# Design review: a minibinder against a mycobacterial cupin

A tyrosine, able both to pack with its ring and to hydrogen-bond through its hydroxyl, stood out on the largely hydrophobic binding site of the cupin type-2 domain-containing protein from Mycobacterium paraffinicum. All structures here were computed, so every effect on binding is a prediction, not a measurement.

Target sequence: MSAEYIPQTDNKRQIFDVFHEFRQLPETSDSMLTDVYFSDFPEASSRIFRIYRTLPLHYHNDCDEFLYVISGEGVFHLAGEESNAGPGTFLRFARRQVHGFPTITNHPFVVLSVDVPRRHPADIVFVDPADGDAKAFMARNNQ

Starting binder, 76 residues: MSEEERRVEAFGESLLREGDEAIEGADRRELHRGFIQLLLRFARELARVKEPASRERLFEVLDELAARFREARERV

Folding the sequences together gives this model.
């Protein structure tokens, strides 16, 4: 339970082209998602990630999350409702607020994600325990 | 008005002004890039703000910024 935070980038890059970066993400993956971090400071982290299949309902205890859709289309769940997301859709997930992406309808589905403060990888709780836990999620996505 | 409240108001004014500047003449890709850059700046400021009313004020600014970029995107 007391895993120490391991920084996801050395923070040396200051200028990014998000469209160039998303094209570097793998076309396929065994993981639910792959990502590239732009920054990783204690007070906030940023990355882009691609979602390859359903991202089950979950929440985070200790951070707010801001998503901005760059490419693709999908259905998201928030506050008991489902709605469509496409390029330019901006989403705010408060800490402890349940969210997920039950359906991706047009690939590649790529989002910018900002966590405030930065999120320990263990800070993920799936609503349905059959969808996994933090340890399994981290093992699948730390390749 | 507290120092934090004054800082948040000044930050909000700056963020919205820079948003309008980024929107002027921008194509769709430039609108995405501009909003992302301002969101990253917003996130760092949000992390420094502790007072609940000041945090709520920041969220209002972000919602307005997002609305301005959405409207601009619909026009291009």
């Amino acid at each position: 339970m007391s895993a120490e935070y391991i920084p996801q980038t050395d923070n040396k890059r200051q200028i990014f082209d998000v469209f160039h970066e998303f094209r570097q993400l793998p076309e396929t993956s065994d993981s639910m998602l792959t990502d590239v971090y732009f920054s990783d400071f204690p007070e906030a982290s940023s990355r882009i990630f691609r979602i390859y299949r359903t991202l089950p309902l979950h929440y985070h205890n200790d951070c707010d999350e801001f998503l901005y859709v760059i490419s693709g289309e999908g259905v998201f769940h928030l506050a008991g409702e489902e709605s469509n997301a496409g390029p330019g859709t901006f989403l705010r997930f408060a800490r402890r607020q349940v969210h997920g992406f039950p359906t991706i309808t047009n690939h590649p589905f790529v989002v910018l994600s900002v966590d405030v403060p930065r999120r320990h990888p263990a800070d993920i709780v799936f609503v349905d325990p059959a969808d996994g836990d933090a340890k399994a999620f981290m093992a699948r996505n730390n390749q | 008005m507290s120092e934090e409240e004054r800082r948040v108001e000044a930050f909000g004014e700056s963020l919205l002004r820079e948003g309008d500047e980024a929107i002027e003449g921008a194509d769709r890709r430039e609108l995405h890039r501009g909003f992302i850059q301002l969101l990253l700046r917003f996130a760092r400021e949000l992390a420094r703000v502790k007072e609940p009313a000041s945090r709520e004020r920041l969220f209002e600014v972000l919602d307005e910024l997002a609305a301005r970029f959405r409207e601009a995107r619909e026009r291009v």

The binder laid its second and third helices across the target's strands, covering that tyrosine, Tyr68, along with Phe66 and Phe90. Each variant was built on and compared with the reference, the best design up to that point.

## 1. Ala47Gln and Leu62Glu

According to the structural model, Ala47Gln with Leu62Glu sharply decreased binding. Binder Ala47, in helix 2, had rested against target Glu43, and Leu62, in helix 3, against target Phe66 and Phe90. No reliable pose emerged. Burying a carboxylate between aromatic rings was a plausible cause, though neither replacement was tested alone.

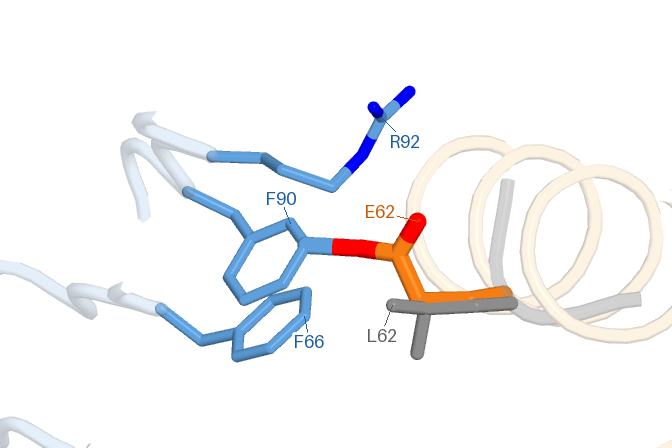
Leu62Glu beside target Phe66, Phe90 and Arg92, with the old side chain gray, the new one orange and target residues blue. Here and below, any dashes link polar atoms that lie close in one sampled model; only those that persist from model to model count as bonds in the text.

## 2. Ile36Leu and Ala66Ile

Ile36Leu with Ala66Ile was flagged for a large predicted affinity loss. Ile36, in helix 2, had fitted against target Val18, Tyr68 and Leu112, and Ala66, in helix 3, against target Phe90. The variant could not be placed confidently. Both positions stayed hydrophobic, which suggested a problem of shape or size.

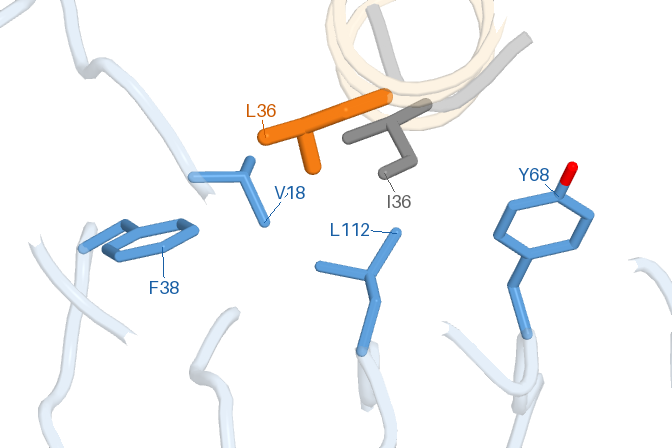
Ile36Leu among target Val18, Phe38, Tyr68 and Leu112.

## 3. Leu40Phe and Arg70Lys

Leu40Phe with Arg70Lys was predicted to strengthen binding, and the variant became the reference. Leu40, in helix 2, had only grazed target Ser46 and Val114, whereas phenylalanine packed against both and reached Leu112, perhaps filling spare room. Neither side chain at binder position 70 held a lasting contact. Elsewhere, binder Arg29 no longer sat near the like charge of target Arg23, which may also have helped.

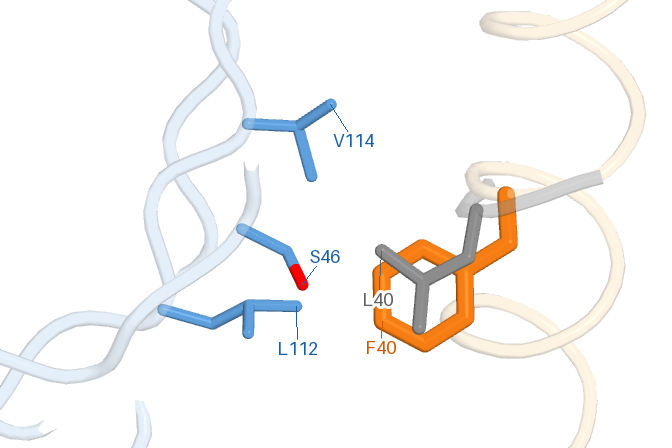
Leu40Phe with target Ser46, Leu112 and Val114.

## 4. Ala43Glu and Leu46Ala

The binder with Ala43Glu and Leu46Ala fell far below the reference in modelled binding. In helix 2, Ala43 had brushed target Val114 and Val116. Glutamate hydrogen-bonded to target Ser39 and met Ser45 and Ser46, but brought a charged side chain against nonpolar Val114. Shortening Leu46 kept target Val116 and gave up Phe66. The binder shifted and its Leu39 left target Phe66 and Phe90, so lost packing probably outweighed the new bond.

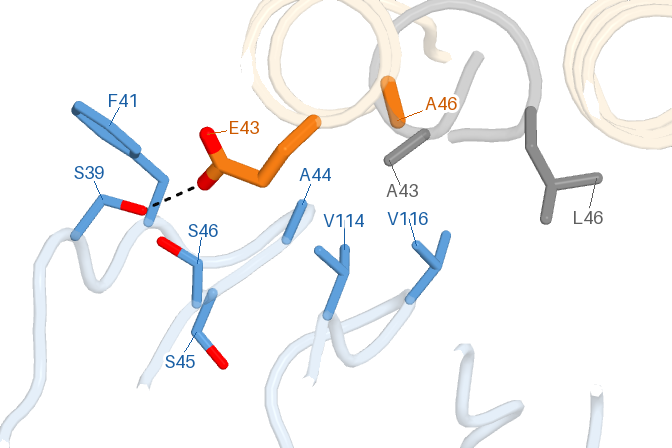
Ala43Glu and Leu46Ala with target residues including Ser39, Ser46, Val114 and Val116.

## 5. Arg33Leu and Phe59Leu

With Arg33Leu and Phe59Leu included, the binder was expected to outbind the reference, and both were carried forward. Arg33, in helix 2, by then had no stable partner, while leucine found a nonpolar one in target Phe19. Leu59, in helix 3, preserved the packing against target Phe66 and Arg92. Binder Ile36 also regained target Val18, and binder Arg73 its hydrogen bond to target Tyr68. The credit belonged to the pair.

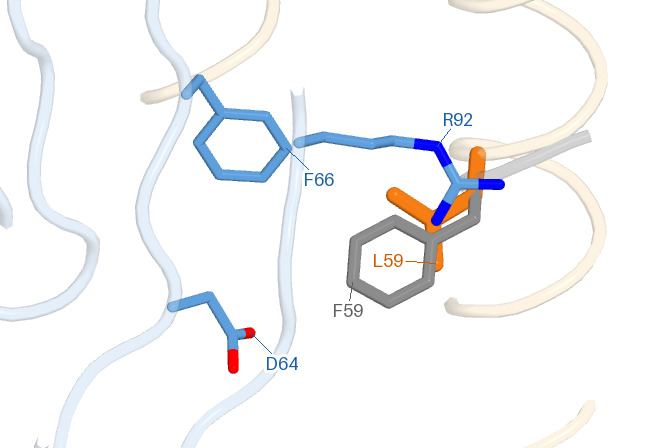
Phe59Leu beside target Asp64, Phe66 and Arg92.

## 6. His32Arg and Phe35Asn

My read of the prediction for His32Arg with Phe35Asn was a probable large loss in affinity. Both original helix 2 residues had packed against target Tyr68. His32 had also hydrogen-bonded to it and touched target Phe19, while Phe35 reached target Phe90. No dependable pose remained, possibly because polar replacements could not supply that ring packing.

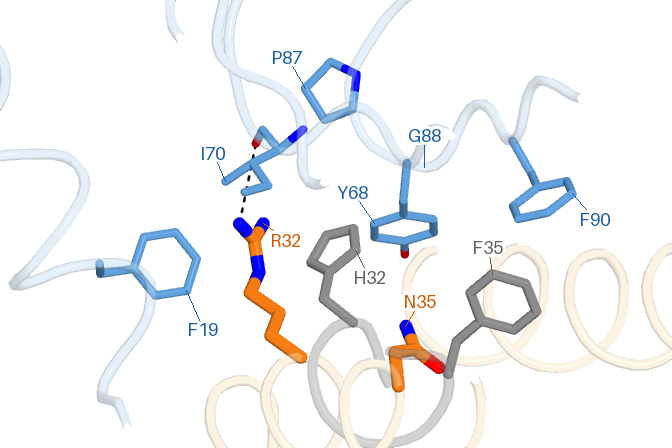
His32Arg and Phe35Asn with target residues including Phe19, Tyr68 and Phe90.

## 7. Arg29Pro and Leu62Gln

In the model, Arg29Pro with Leu62Gln greatly decreased binding and left the pose uncertain. Binder Arg29 had formed a salt bridge with target Asp17 and leaned on Phe19. Proline could not keep that bridge and may have distorted helix 2, while glutamine put a polar group where leucine had met target Phe66 and Phe90.

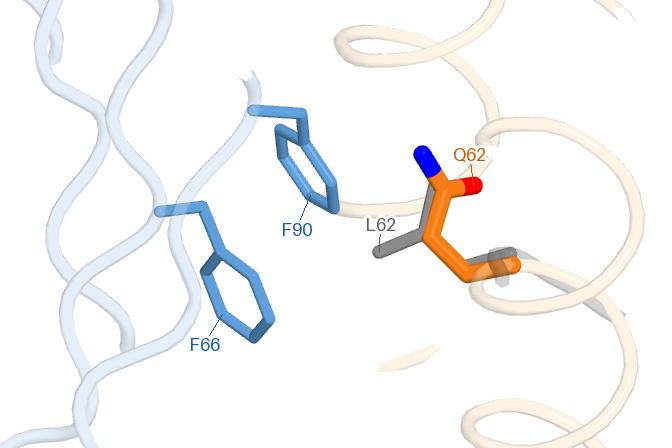
Leu62Gln beside target Phe66 and Phe90.

## 8. Ile36Thr and Ala66Met

Ile36Thr with Ala66Met drew a flag for a steep computed affinity loss. The smaller, more polar Thr36 retained target Tyr68 and Leu112 but lost Val18. Met66 still met target Phe90. Binder Leu39 and Arg44 gained packing, while Phe40 lost target Leu112 and Leu46 lost target Val116, suggesting a poorer overall fit.

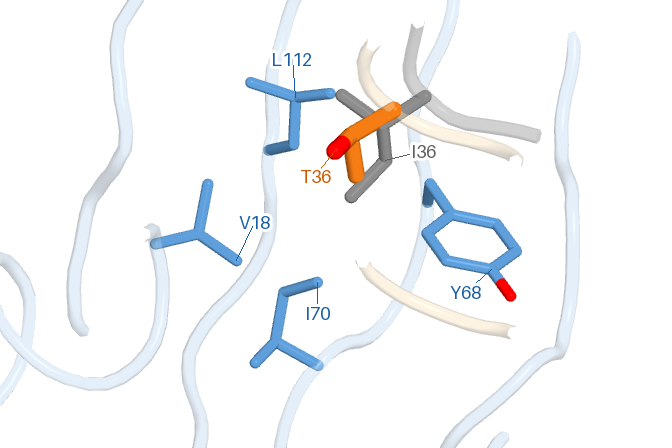
Ile36Thr among target Val18, Tyr68, Ile70 and Leu112.

## 9. Phe35Tyr and Leu59Phe

Phe35Tyr with Leu59Phe was predicted to weaken binding severely, and gave no trustworthy pose. Earlier references had accommodated Phe59, so suspicion fell on binder position 35, where an added hydroxyl may have fitted poorly against target Tyr68 and Phe90.

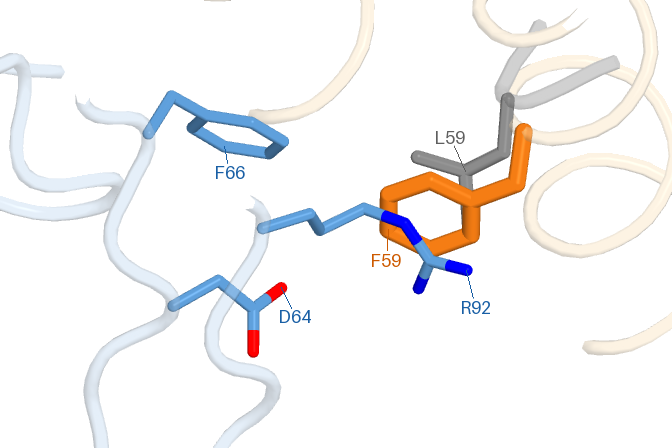
Leu59Phe beside target Asp64, Phe66 and Arg92.

## 10. Phe40Ser and Asp63Ile

The binder with Phe40Ser and Asp63Ile was computed to underperform the reference badly, and its placement was unresolved. Serine removed the ring that had covered target Ser46, Leu112 and Val114, and isoleucine removed helix 3's salt bridge to target Arg92. Either loss could have been responsible.

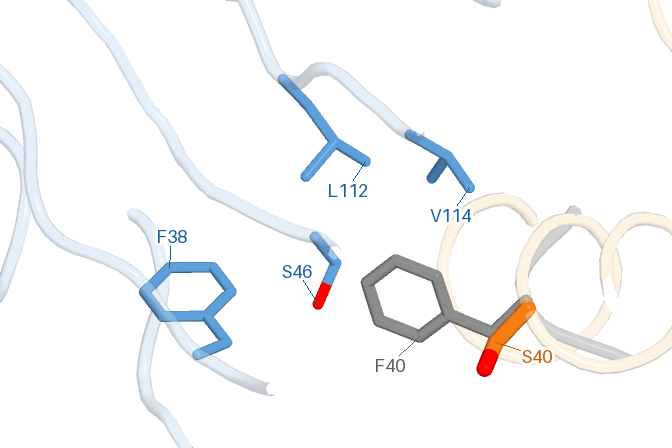
Phe40Ser among target Phe38, Ser46, Leu112 and Val114.

## 11. Gln37Arg and Leu62Ile

With Gln37Arg and Leu62Ile in place, the binder was predicted to outbind the reference, and it took over that role. Position 37, in helix 2, made no persistent contact before or after. Ile62 kept target Phe90 but left Phe66, and binder Leu39 traded target Phe66 for Phe90. Unlike glutamate and glutamine, isoleucine kept position 62 nonpolar, but the contacts did not clearly explain the gain.

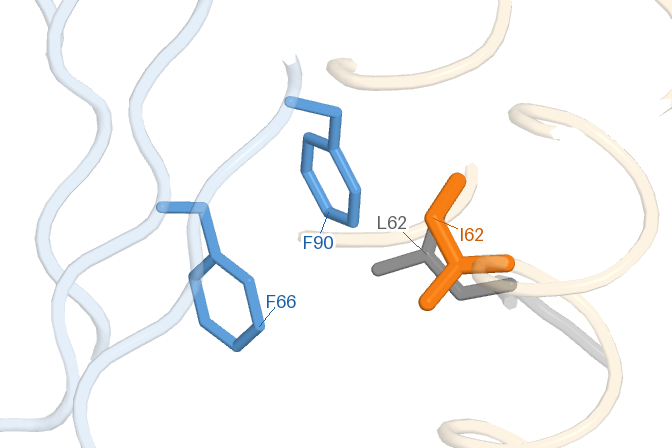
Leu62Ile beside target Phe66 and Phe90.

## 12. Phe35Leu and Phe42Lys

I read Phe35Leu with Phe42Lys as a large loss in predicted affinity. Helix 2 gave up two rings: Phe35, against target Tyr68 and Phe90, and Phe42, against target Phe66. No convincing pose was found. A smaller side chain and a charged one presumably suited this aromatic surface poorly.

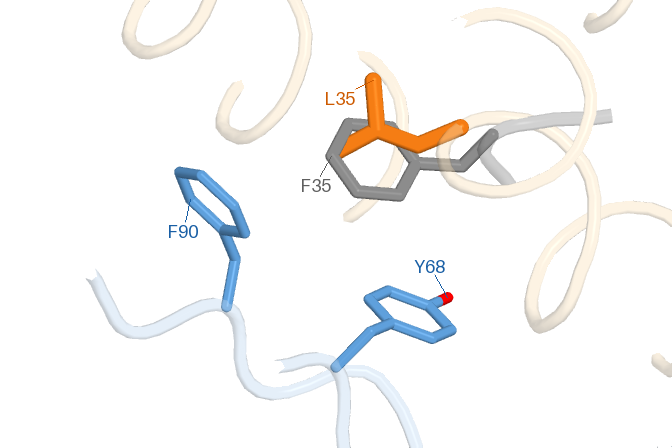
Phe35Leu with target Tyr68 and Phe90, the variant overlaid on the earlier design's pose.

## 13. Leu39Val and Ala66Thr

According to the model, Leu39Val with Ala66Thr markedly decreased binding. Leu39, in helix 2, had spanned target Phe90 and Val114, but the shorter valine reached only Phe90. Thr66 kept alanine's contact with that same ring. Lost reach at 39 or added bulk at 66 could have accounted for the drop.

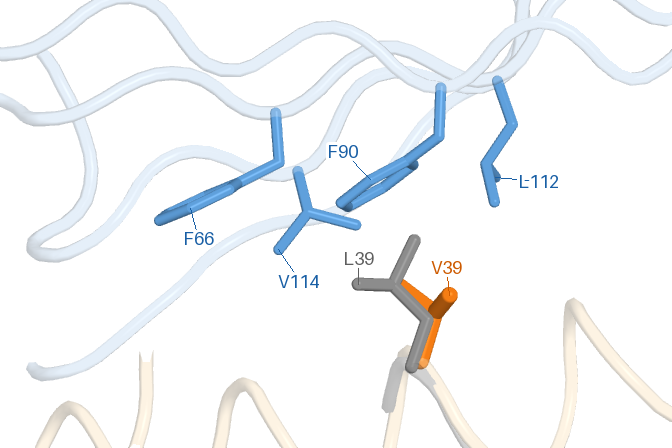
Leu39Val among target Phe66, Phe90, Leu112 and Val114.

## 14. His32Tyr and Asp63Asn

The flag on His32Tyr with Asp63Asn was a large predicted affinity loss. Binder Tyr32 added packing against target Pro87 and Gly88, and hydrogen-bonded to the Gly88 backbone instead of Tyr68. Neutral Asn63 lost the salt bridge to target Arg92 and merely skimmed Phe90. The extra contacts apparently did not compensate for the original polar pairings.

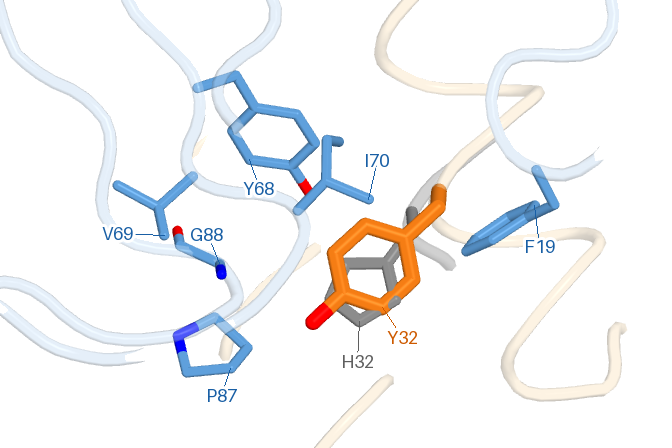
His32Tyr with target residues including Phe19, Tyr68, Pro87 and Gly88.

## 15. Arg29Val and Arg73Thr

Arg29Val with Arg73Thr was predicted to weaken binding greatly. Val29 stayed on target Phe19 without the bridge to Asp17. Arg73, in helix 3, had hydrogen-bonded to target Tyr68 and the Gly88 backbone, whereas threonine scarcely reached Tyr68 and Pro87. Binder Leu33 gained target Val18, seemingly too little to offset those losses.

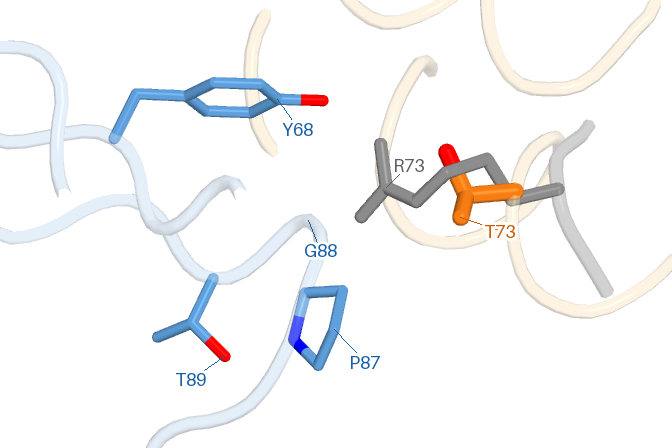
Arg73Thr near target Tyr68, Pro87, Gly88 and Thr89.

## 16. Arg29Glu and Arg73Leu

The binder with Arg29Glu and Arg73Leu roughly matched the reference in predicted binding and was not adopted. The same salt bridge and hydrogen bonds disappeared, leaving Glu29 on target Phe19 and Leu73 grazing target Pro87 and Gly88. This time, however, binder Lys70 hydrogen-bonded to the Pro87 backbone and packed against Gly88. That may have compensated, and neither arginine appeared indispensable.

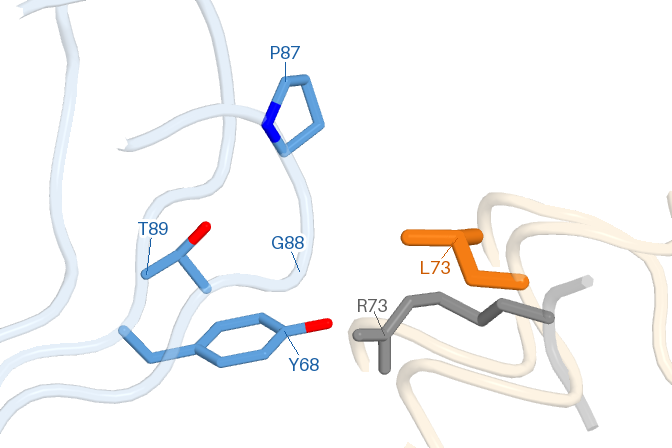
Arg73Leu near target Tyr68, Pro87, Gly88 and Thr89.

## 17. Leu39Met and Ala43Leu

With Leu39Met and Ala43Leu included, the binder was expected to trail the reference by a wide margin. Met39 kept target Phe90 and exchanged Val114 for Leu112, while Leu43 packed against target Phe66 and Val114. Binder Ile36 lost target Val18 and binder Ala47 lost target Glu43, hinting that the added bulk disturbed the seating of helix 2.

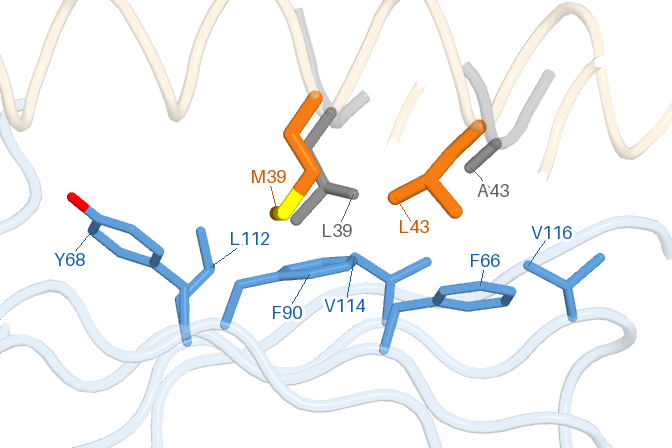
Leu39Met and Ala43Leu with target residues including Phe66, Phe90, Leu112 and Val114.

## The resulting design

Variant 11 was the best overall, with far better predicted binding than the start and a confidently modelled interface. It carried Arg33Leu, Gln37Arg, Leu40Phe, Phe59Leu, Leu62Ile and Arg70Lys.

Final sequence: MSEEERRVEAFGESLLREGDEAIEGADRRELHLGFIRLLFRFARELARVKEPASRERLLEVIDELAARFKEARERV

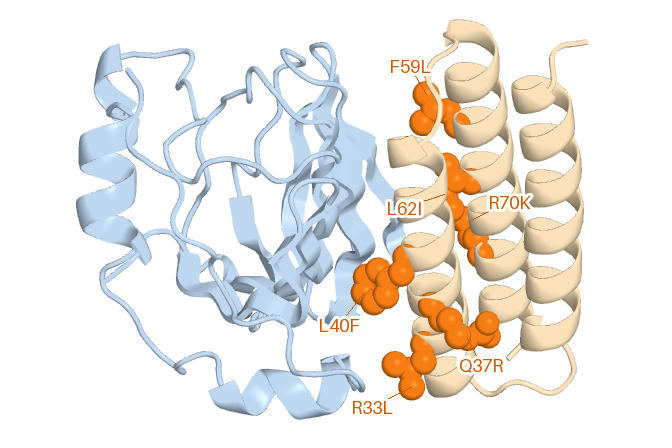
The whole final complex, with the target pale blue, the binder pale orange and side chains that differ from the start as orange spheres.

## What the target favored

Replacements always came in pairs, so preferences at single positions remained inferences. The predictions favored a hydrophobic helix 2 face over target Phe66, Tyr68, Phe90, Leu112 and Val114: phenylalanine at binder positions 35, 40 and 42, isoleucine at 36, and leucine at 39 and 46, extended by Leu33 against target Phe19. On helix 3 they favored aliphatic side chains at 59 and 62.

Around that core, they favored keeping binder His32 bonded to target Tyr68 and binder Asp63 paired with target Arg92. The bridge from binder Arg55 to target Asp64 persisted but was never tested. A hydrogen-bond donor to the target's Pro87–Gly88 loop seemed useful, whether Arg73 or Lys70 supplied it. The predictions argued against putting polar or charged groups in the core, shortening its helix 2 side chains, or enlarging binder Ala43 and Ala66.